# Editing a nanobody against a DUF4377 protein

The target is a DUF4377 domain-containing protein from Bacteroidota.

Target sequence: MKQILILIFAICLFSNCSKDDSNNDVNIRLSNVTDMDFKNIIVNTTNYGNLKSNQVSEYKNFNKAYRYAYVELNIGEETYTIQPIDYVGETPLTNGNYTYQLDLVSYNEGFLDLTITLIEE

Starting nanobody, numbered sequentially along the chain: QLQLVESGGGLVQPGGSLRLSCEASGSTSSILAMAWYRQAPGKQRELVAWILTGGSTNYADSVKGRFTISRDNAKNTVYLQMNSLRPEDTAIYYCAANYLEDDKFGQHWGKGTPVTVSS

A model of the two together, with the target as the first chain:
Amino acid sequence: MKQILILIFAICLFSNCSKDDSNNDVNIRLSNVTDMDFKNIIVNTTNYGNLKSNQVSEYKNFNKAYRYAYVELNIGEETYTIQPIDYVGETPLTNGNYTYQLDLVSYNEGFLDLTITLIEE
Amino acid sequence: QLQLVESGGGLVQPGGSLRLSCEASGSTSSILAMAWYRQAPGKQRELVAWILTGGSTNYADSVKGRFTISRDNAKNTVYLQMNSLRPEDTAIYYCAANYLEDDKFGQHWGKGTPVTVSS
Repeated sequence: MKQILILIFAICLFSNCSKDDSNNDVNIRLSNVTDMDFKNIIVNTTNYGNLKSNQVSEYKNFNKAYRYAYVELNIGEETYTIQPIDYVGETPLTNGNYTYQLDLVSYNEGFLDLTITLIEE
Repeated sequence: QLQLVESGGGLVQPGGSLRLSCEASGSTSSILAMAWYRQAPGKQRELVAWILTGGSTNYADSVKGRFTISRDNAKNTVYLQMNSLRPEDTAIYYCAANYLEDDKFGQHWGKGTPVTVSS
């Protein structure tokens, strides 16, 4: 029994959810569009492992997902994250195949922001 | 483009107080939330507090009751009032903004402001 099922049930009780179904077939792969290798990638609670520059991962199944997500990964010794506060105003993705495109946006002084973009297929 | 500048860090004795400021400039209309993180030497960066554009706030358990996050929308500035400081609060404190612009979701970071709590 996965801990995720318990969390999804609790979320439905608190978020007025009436449509959560454990049969949701949302499949998501990652696309690393940067020139940097990503290591130890976690999306929400799902482990995607490593993803080299300009590579695309295998699909993984999600019971519920949104157009953005919690992401944690390493580039060299540095940890990069995207930490959503909540998903108020977001609608869960419908069944289908999706890509989370992961990119780095540079700004002056050499700092990089990790970003996520949903690509429908 | 979005920029975040922290200030207000420094050296303080245990039990003391500091107020950190984070001024946002540039593409501020895309900001959904602002947060304070901290990173002690040799440790992972951790969330301290966040505030949504609608005013809702939240705190890490380790700072609840001692720290207060607030915002001045007219100045695009978020504050962290830190009271009853302890040596374990010693860290570099970073301001961060969650943004959504043209379907791209990301976090933007300031350069950090160091806080040292030492007797």

All structures and binding changes here are computed predictions, not measurements.

## CDR3 along the target's strands

What happens with T53R and K104R, when the binder's T53, in CDR2, has no lasting contact and its K104, in CDR3, rests against target T115? Predicted binding is stronger, and this design becomes the incumbent, the base for further edits. R104 keeps the T115 contact and adds a salt bridge to target D103, while binder L100 gains target Y68. R53 finds no steady partner, so the new charge pair is the likelier cause, though neither edit is tested alone.

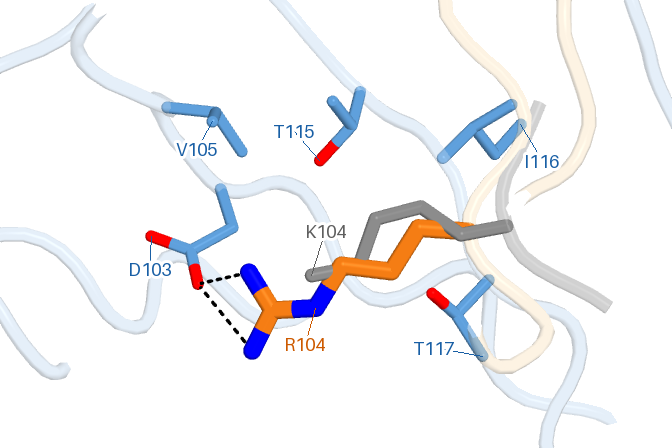
K104R near target D103 and T115, with the old side chain gray, the new one orange and target residues blue. Each close-up shows one of several predicted models, with close polar atoms joined by dashes; the description keeps to bonds found in a majority of the models.

How do Q107L and H108Y fare, replacing CDR3 residues that hydrogen-bond to the target's Q83 backbone and D113, respectively? Predicted affinity falls sharply. No reliable pose emerges, but leucine's inability to form side-chain hydrogen bonds may contribute.

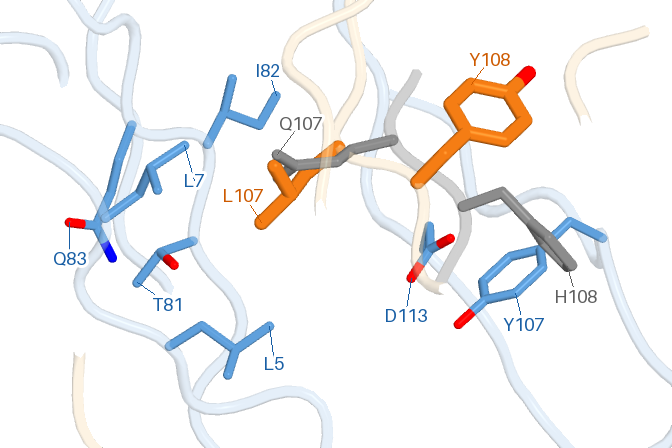
Q107L and H108Y near target Q83, Y107 and D113.

Binder N98 bonds to the target's Q83 backbone, F105 nestles among target Y68, I82, P84 and I116, and G106 grazes target L114 and T115. What do N98S, F105Y and G106A do? They are predicted to impair binding greatly, and the binder's placement becomes uncertain. The added hydroxyl and methyl groups may crowd a close fit.

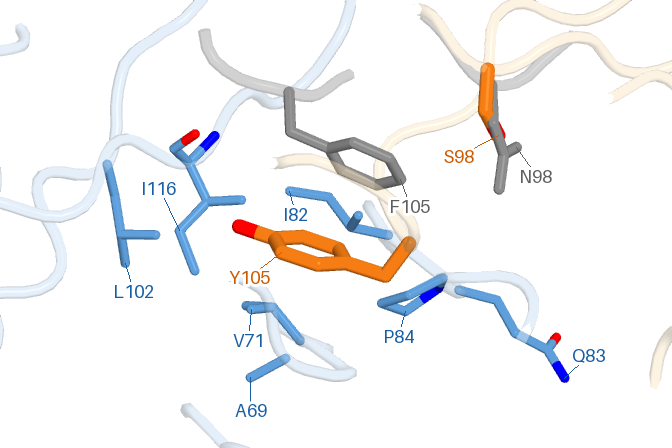
F105Y and N98S overlaid on the earlier pose, near target I82, Q83, P84 and I116.

What about F105I at that same site, with A33E in CDR1 and Y99M in CDR3, where the old residues brush target I85 and target D113 and T115, respectively? Predicted binding is much weaker. Without a dependable structure, lost aromatic packing and a charge beside hydrophobic I85 are only possible explanations.

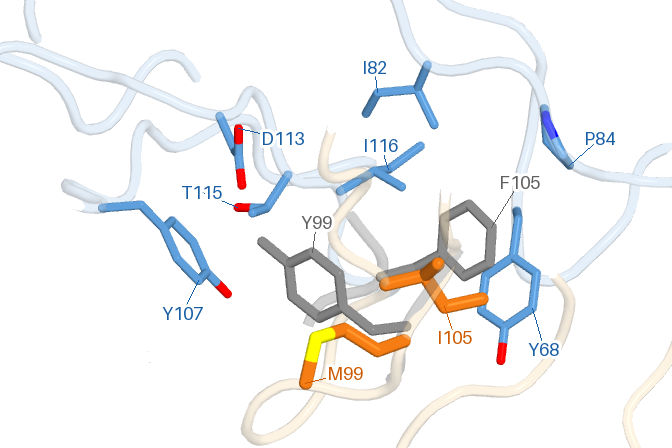
F105I and Y99M overlaid on the earlier pose, near target Y68, I82, D113 and T115.

## Around the target's loops

Binder L32, in CDR1, lightly touches target Y68, N98 bonds to target Q83, and binder D103 pairs with target R67. What follows from L32I, N98G and D103L? Predicted affinity decreases steeply, and the pose is unresolved. Removing both a hydrogen-bonding side chain and a charge partner could account for this.

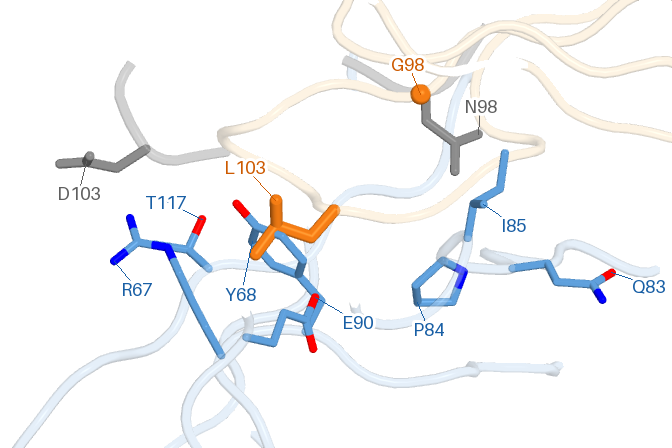
D103L and N98G overlaid on the earlier pose, near target R67, Q83 and I85.

Binder L52, in CDR2, lies against target I85, while N98 and Q107 both bond to the target's Q83 backbone. What follows from L52V, N98L and Q107R? Predicted affinity rises greatly, making this the incumbent. V52 and L98 both meet target I85, a good match for their hydrophobic side chains. R107 forms a salt bridge with target D113 and hydrogen-bonds to target Q83 and the T81 backbone, while its own backbone bonds to target Y107.

Elsewhere, binder Y37 bonds to target Q83, R45 meets target F111, and binder D103 makes a backbone bond with target L118, although H108 loses its hold on target Y107 and D113. Better cover of I85 and a wider polar network probably outweigh that loss, but the three edits share the credit.

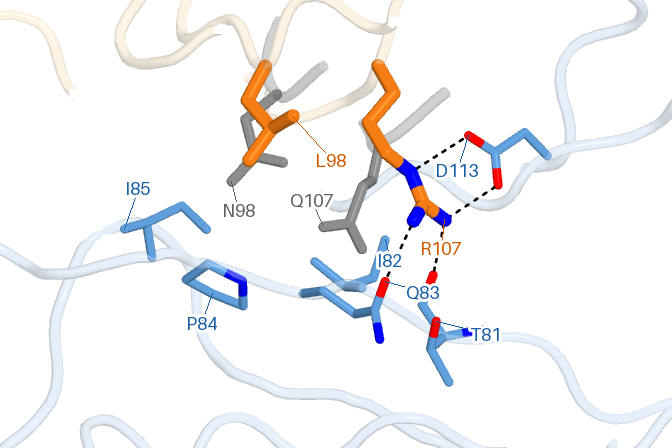
Q107R and N98L near target T81, Q83, I85 and D113.

What if W50Q, F105Y and R107H alter the binder's CDR2 contact with target I85, its ring beside target Y68 and its salt bridge to target D113? Predicted binding is greatly reduced. The complex cannot be placed reliably; plausibly, glutamine covers I85 poorly and histidine lacks arginine's reach and steady charge.

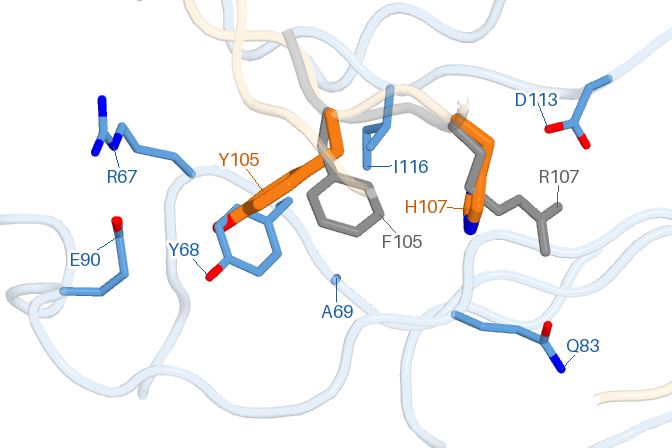
F105Y and R107H overlaid on the earlier pose, near target Y68, Q83, D113 and I116.

Binder R104 now lies against target T115 and T117, and R107 links target T81, Q83 and D113. How do R104T and R107Q compare? The design has far weaker predicted binding. T104 keeps both contacts and adds a hydrogen bond to T117, but Q107 only skims its neighbors, and the framework contacts from Y37 and R45 disappear. Losing the R107 network is the likelier cost.

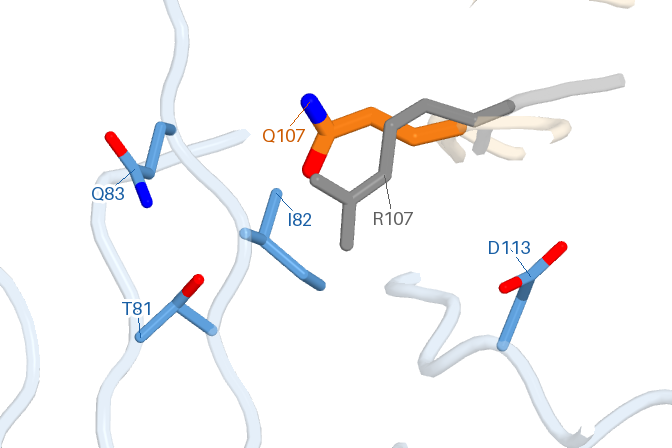
R107Q near target T81, I82, Q83 and D113.

## The R67 and Y68 patch and its neighbors

Does anything change with S29F, at a CDR1 position without a steady contact, and D103N, at the binder's partner for target R67? Predicted affinity falls a long way, leaving no trustworthy pose. Asparagine keeps aspartate's size but not its charge, which points to the salt bridge, although S29F may also contribute.

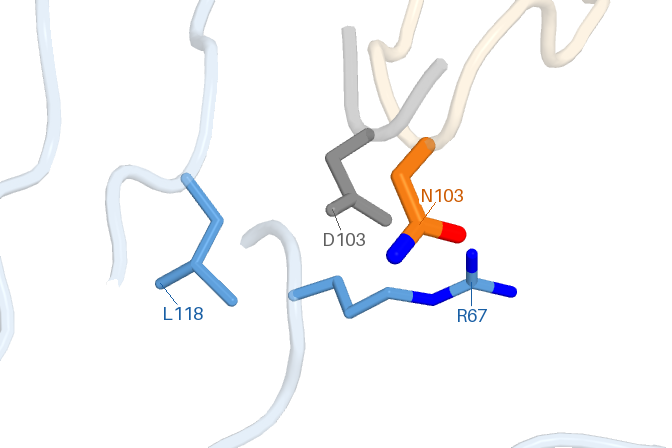
D103N overlaid on the earlier pose, near target R67 and L118.

Binder L100 leans on target R67 and Y68, and G106 just reaches target T115. What comes of enlarging them with L100Y and G106A? The pair is predicted to impair binding severely. Both new residues contact those partners, yet binder D103 loses its salt bridge, and Y37 and F105 lose target Q83. The extra bulk may push neighboring contacts out of line.

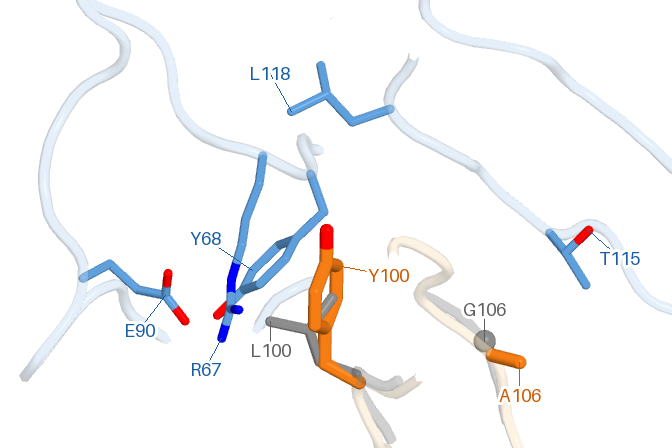
L100Y and G106A near target R67, Y68 and T115.

How do D103E and F105H fare, keeping an acid at the contact with target R67 and a ring at the contact with target Y68 and I82? Predicted binding is much reduced, and the geometry is uncertain. Glutamate may be too long, and histidine too polar for a largely hydrophobic site.

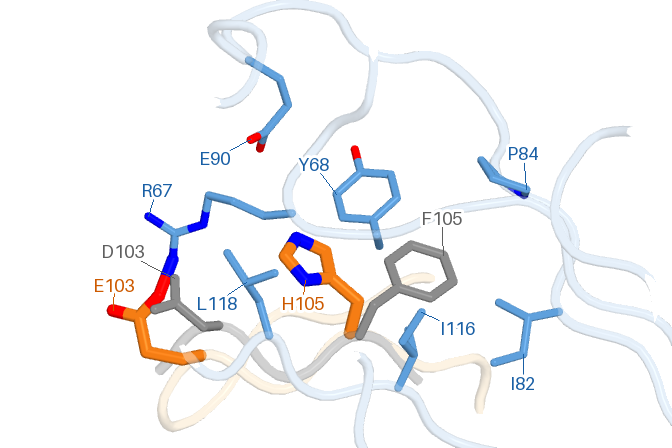
F105H and D103E near target R67, Y68, I82 and I116.

Binder L32 and L100 both rest on target Y68, and A33 grazes target I85. What is the effect of L32E, A33G and L100F? There is a large decrease in predicted affinity. F100 retains target R67 and Y68, and G33 still grazes I85, but E32 leaves Y68 and binder R104 loses target T117. A charged side chain probably suits this aromatic neighbor less than leucine does.

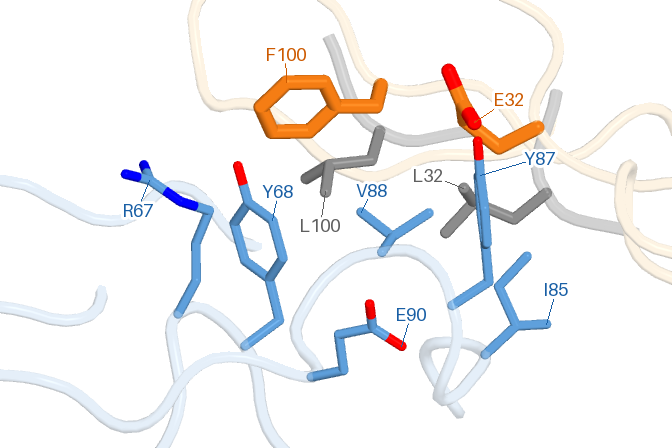
L100F and L32E near target R67, Y68 and I85.

What do L98V, D103L and R104K do at the binder's contacts with target I85, R67 and the T115 strand, respectively? Predicted binding is far weaker. V98 still meets I85, and L103 keeps its backbone bond to target L118, but it touches R67 without pairing charges. K104 loses target T117, and Y37, F105 and R107 lose interactions with target Q83. The cost probably spreads across these sites.

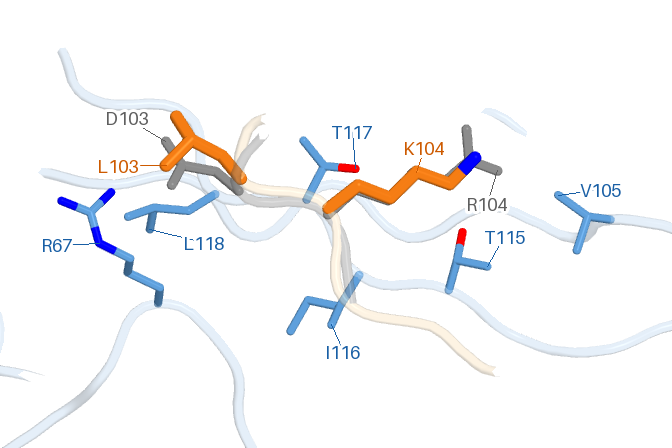
D103L and R104K near target R67, T115, T117 and L118.

## The charged contacts of CDR3

What if F105R replaces the binder's ring beside target Y68 and I116, while R107K replaces its partner for target D113? Predicted affinity decreases greatly, with no credible pose. A charge likely fits the ring's site poorly, and lysine offers fewer hydrogen-bonding directions than arginine.

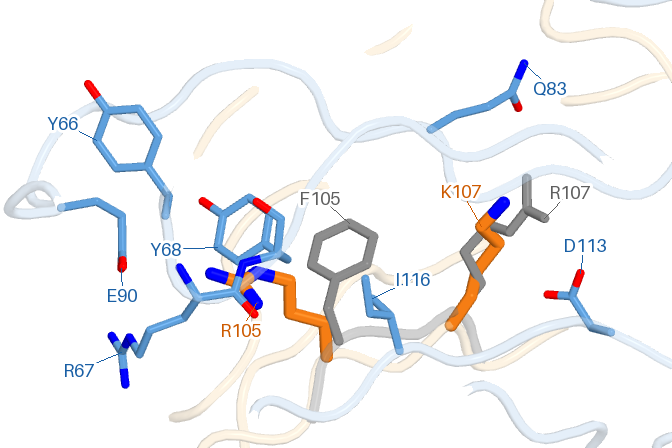
F105R and R107K overlaid on the earlier pose, near target Y68, Q83, D113 and I116.

How does the design respond to L32M, at the contact with target Y68, and D103V, at the salt bridge with target R67? Its predicted binding is sharply reduced. M32 only brushes Y68, and binder R104 loses target T115. V103 keeps the backbone bond to target L118, and the binder's D102 backbone now bonds to R67, apparently too little to offset the lost charge pair and packing.

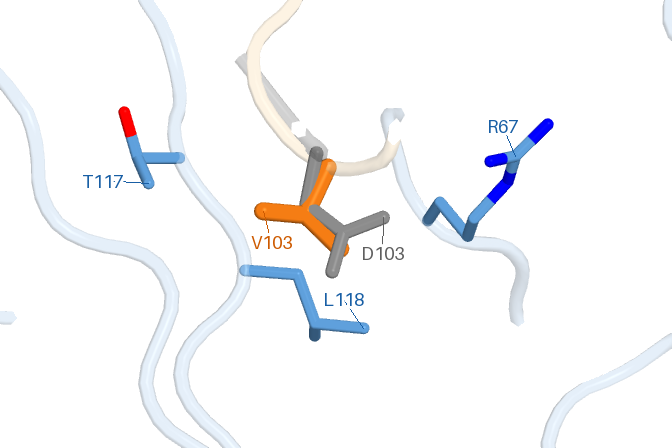
D103V near target R67, T117 and L118.

Binder D103 holds target R67 and L118, while H108 hardly reaches target Y107. What do D103E and H108F bring? Predicted affinity falls steeply. F108 settles against Y107 and E103 keeps the salt bridge, but the L118 backbone bond goes, along with contacts from binder Y37, L100 and R104. The longer acid may keep its partner only by displacing the loop.

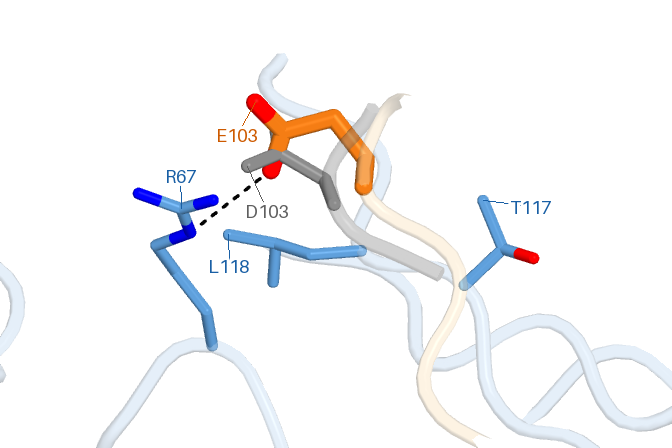
D103E near target R67, T117 and L118.

What happens when R104K and R107Q restore the starting residues at the contacts with target T115 and T117 and with target T81, Q83 and D113? Predicted binding is much weaker than the incumbent's. K104 pairs with target D103 and Q107 bonds to the Q83 backbone, but the pose shifts, and the salt bridge to target D113 and backbone bond to target L118 vanish. This again suggests that R107 helps position the loop.

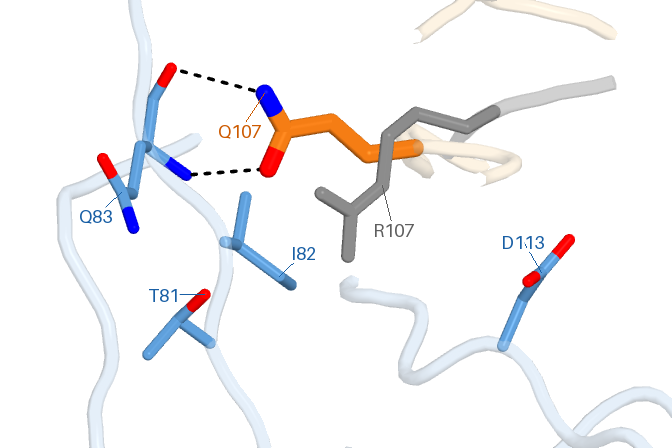
R107Q beside target T81, Q83 and D113.

## The whole interface

The best design carries L52V, T53R, N98L, K104R and Q107R. Its predicted binding is far stronger than the starting nanobody's, and its interface is modelled with confidence.

Final sequence: QLQLVESGGGLVQPGGSLRLSCEASGSTSSILAMAWYRQAPGKQRELVAWIVRGGSTNYADSVKGRFTISRDNAKNTVYLQMNSLRPEDTAIYYCAALYLEDDRFGRHWGKGTPVTVSS

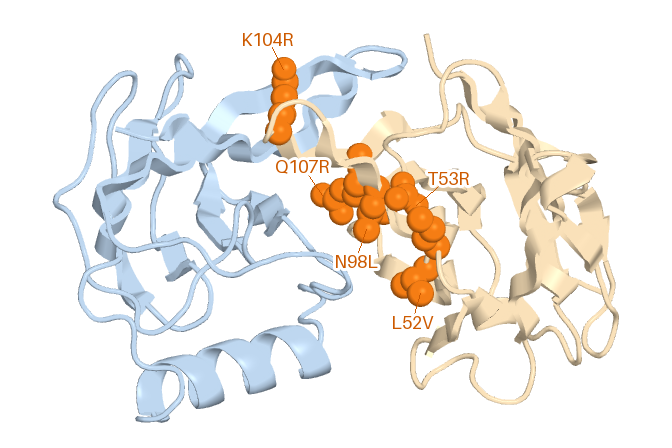
The final complex, with the target pale blue, the binder pale orange and side chains that differ from the start as orange spheres.

Because edits always come in groups, preferences at single positions remain inferences. The predictions favor an interface carried by the binder's CDR3: phenylalanine at 105 among target Y68, I82, P84 and I116; aspartate at 103, pairing with target R67 while its backbone bonds to L118; and arginine at 107, linking target T81, Q83 and D113. They also favor hydrophobic cover of target I85 by binder W50, V52 and L98, leucines at 32 and 100 against target Y68, and R104 along target T115 and T117.

They disfavor designs that replace binder F105, neutralize or lengthen binder D103, or give up R107, even for similar residues. Designs with rings at binder position 100, alanine at 106 or acids at 32 or 33 also fare poorly.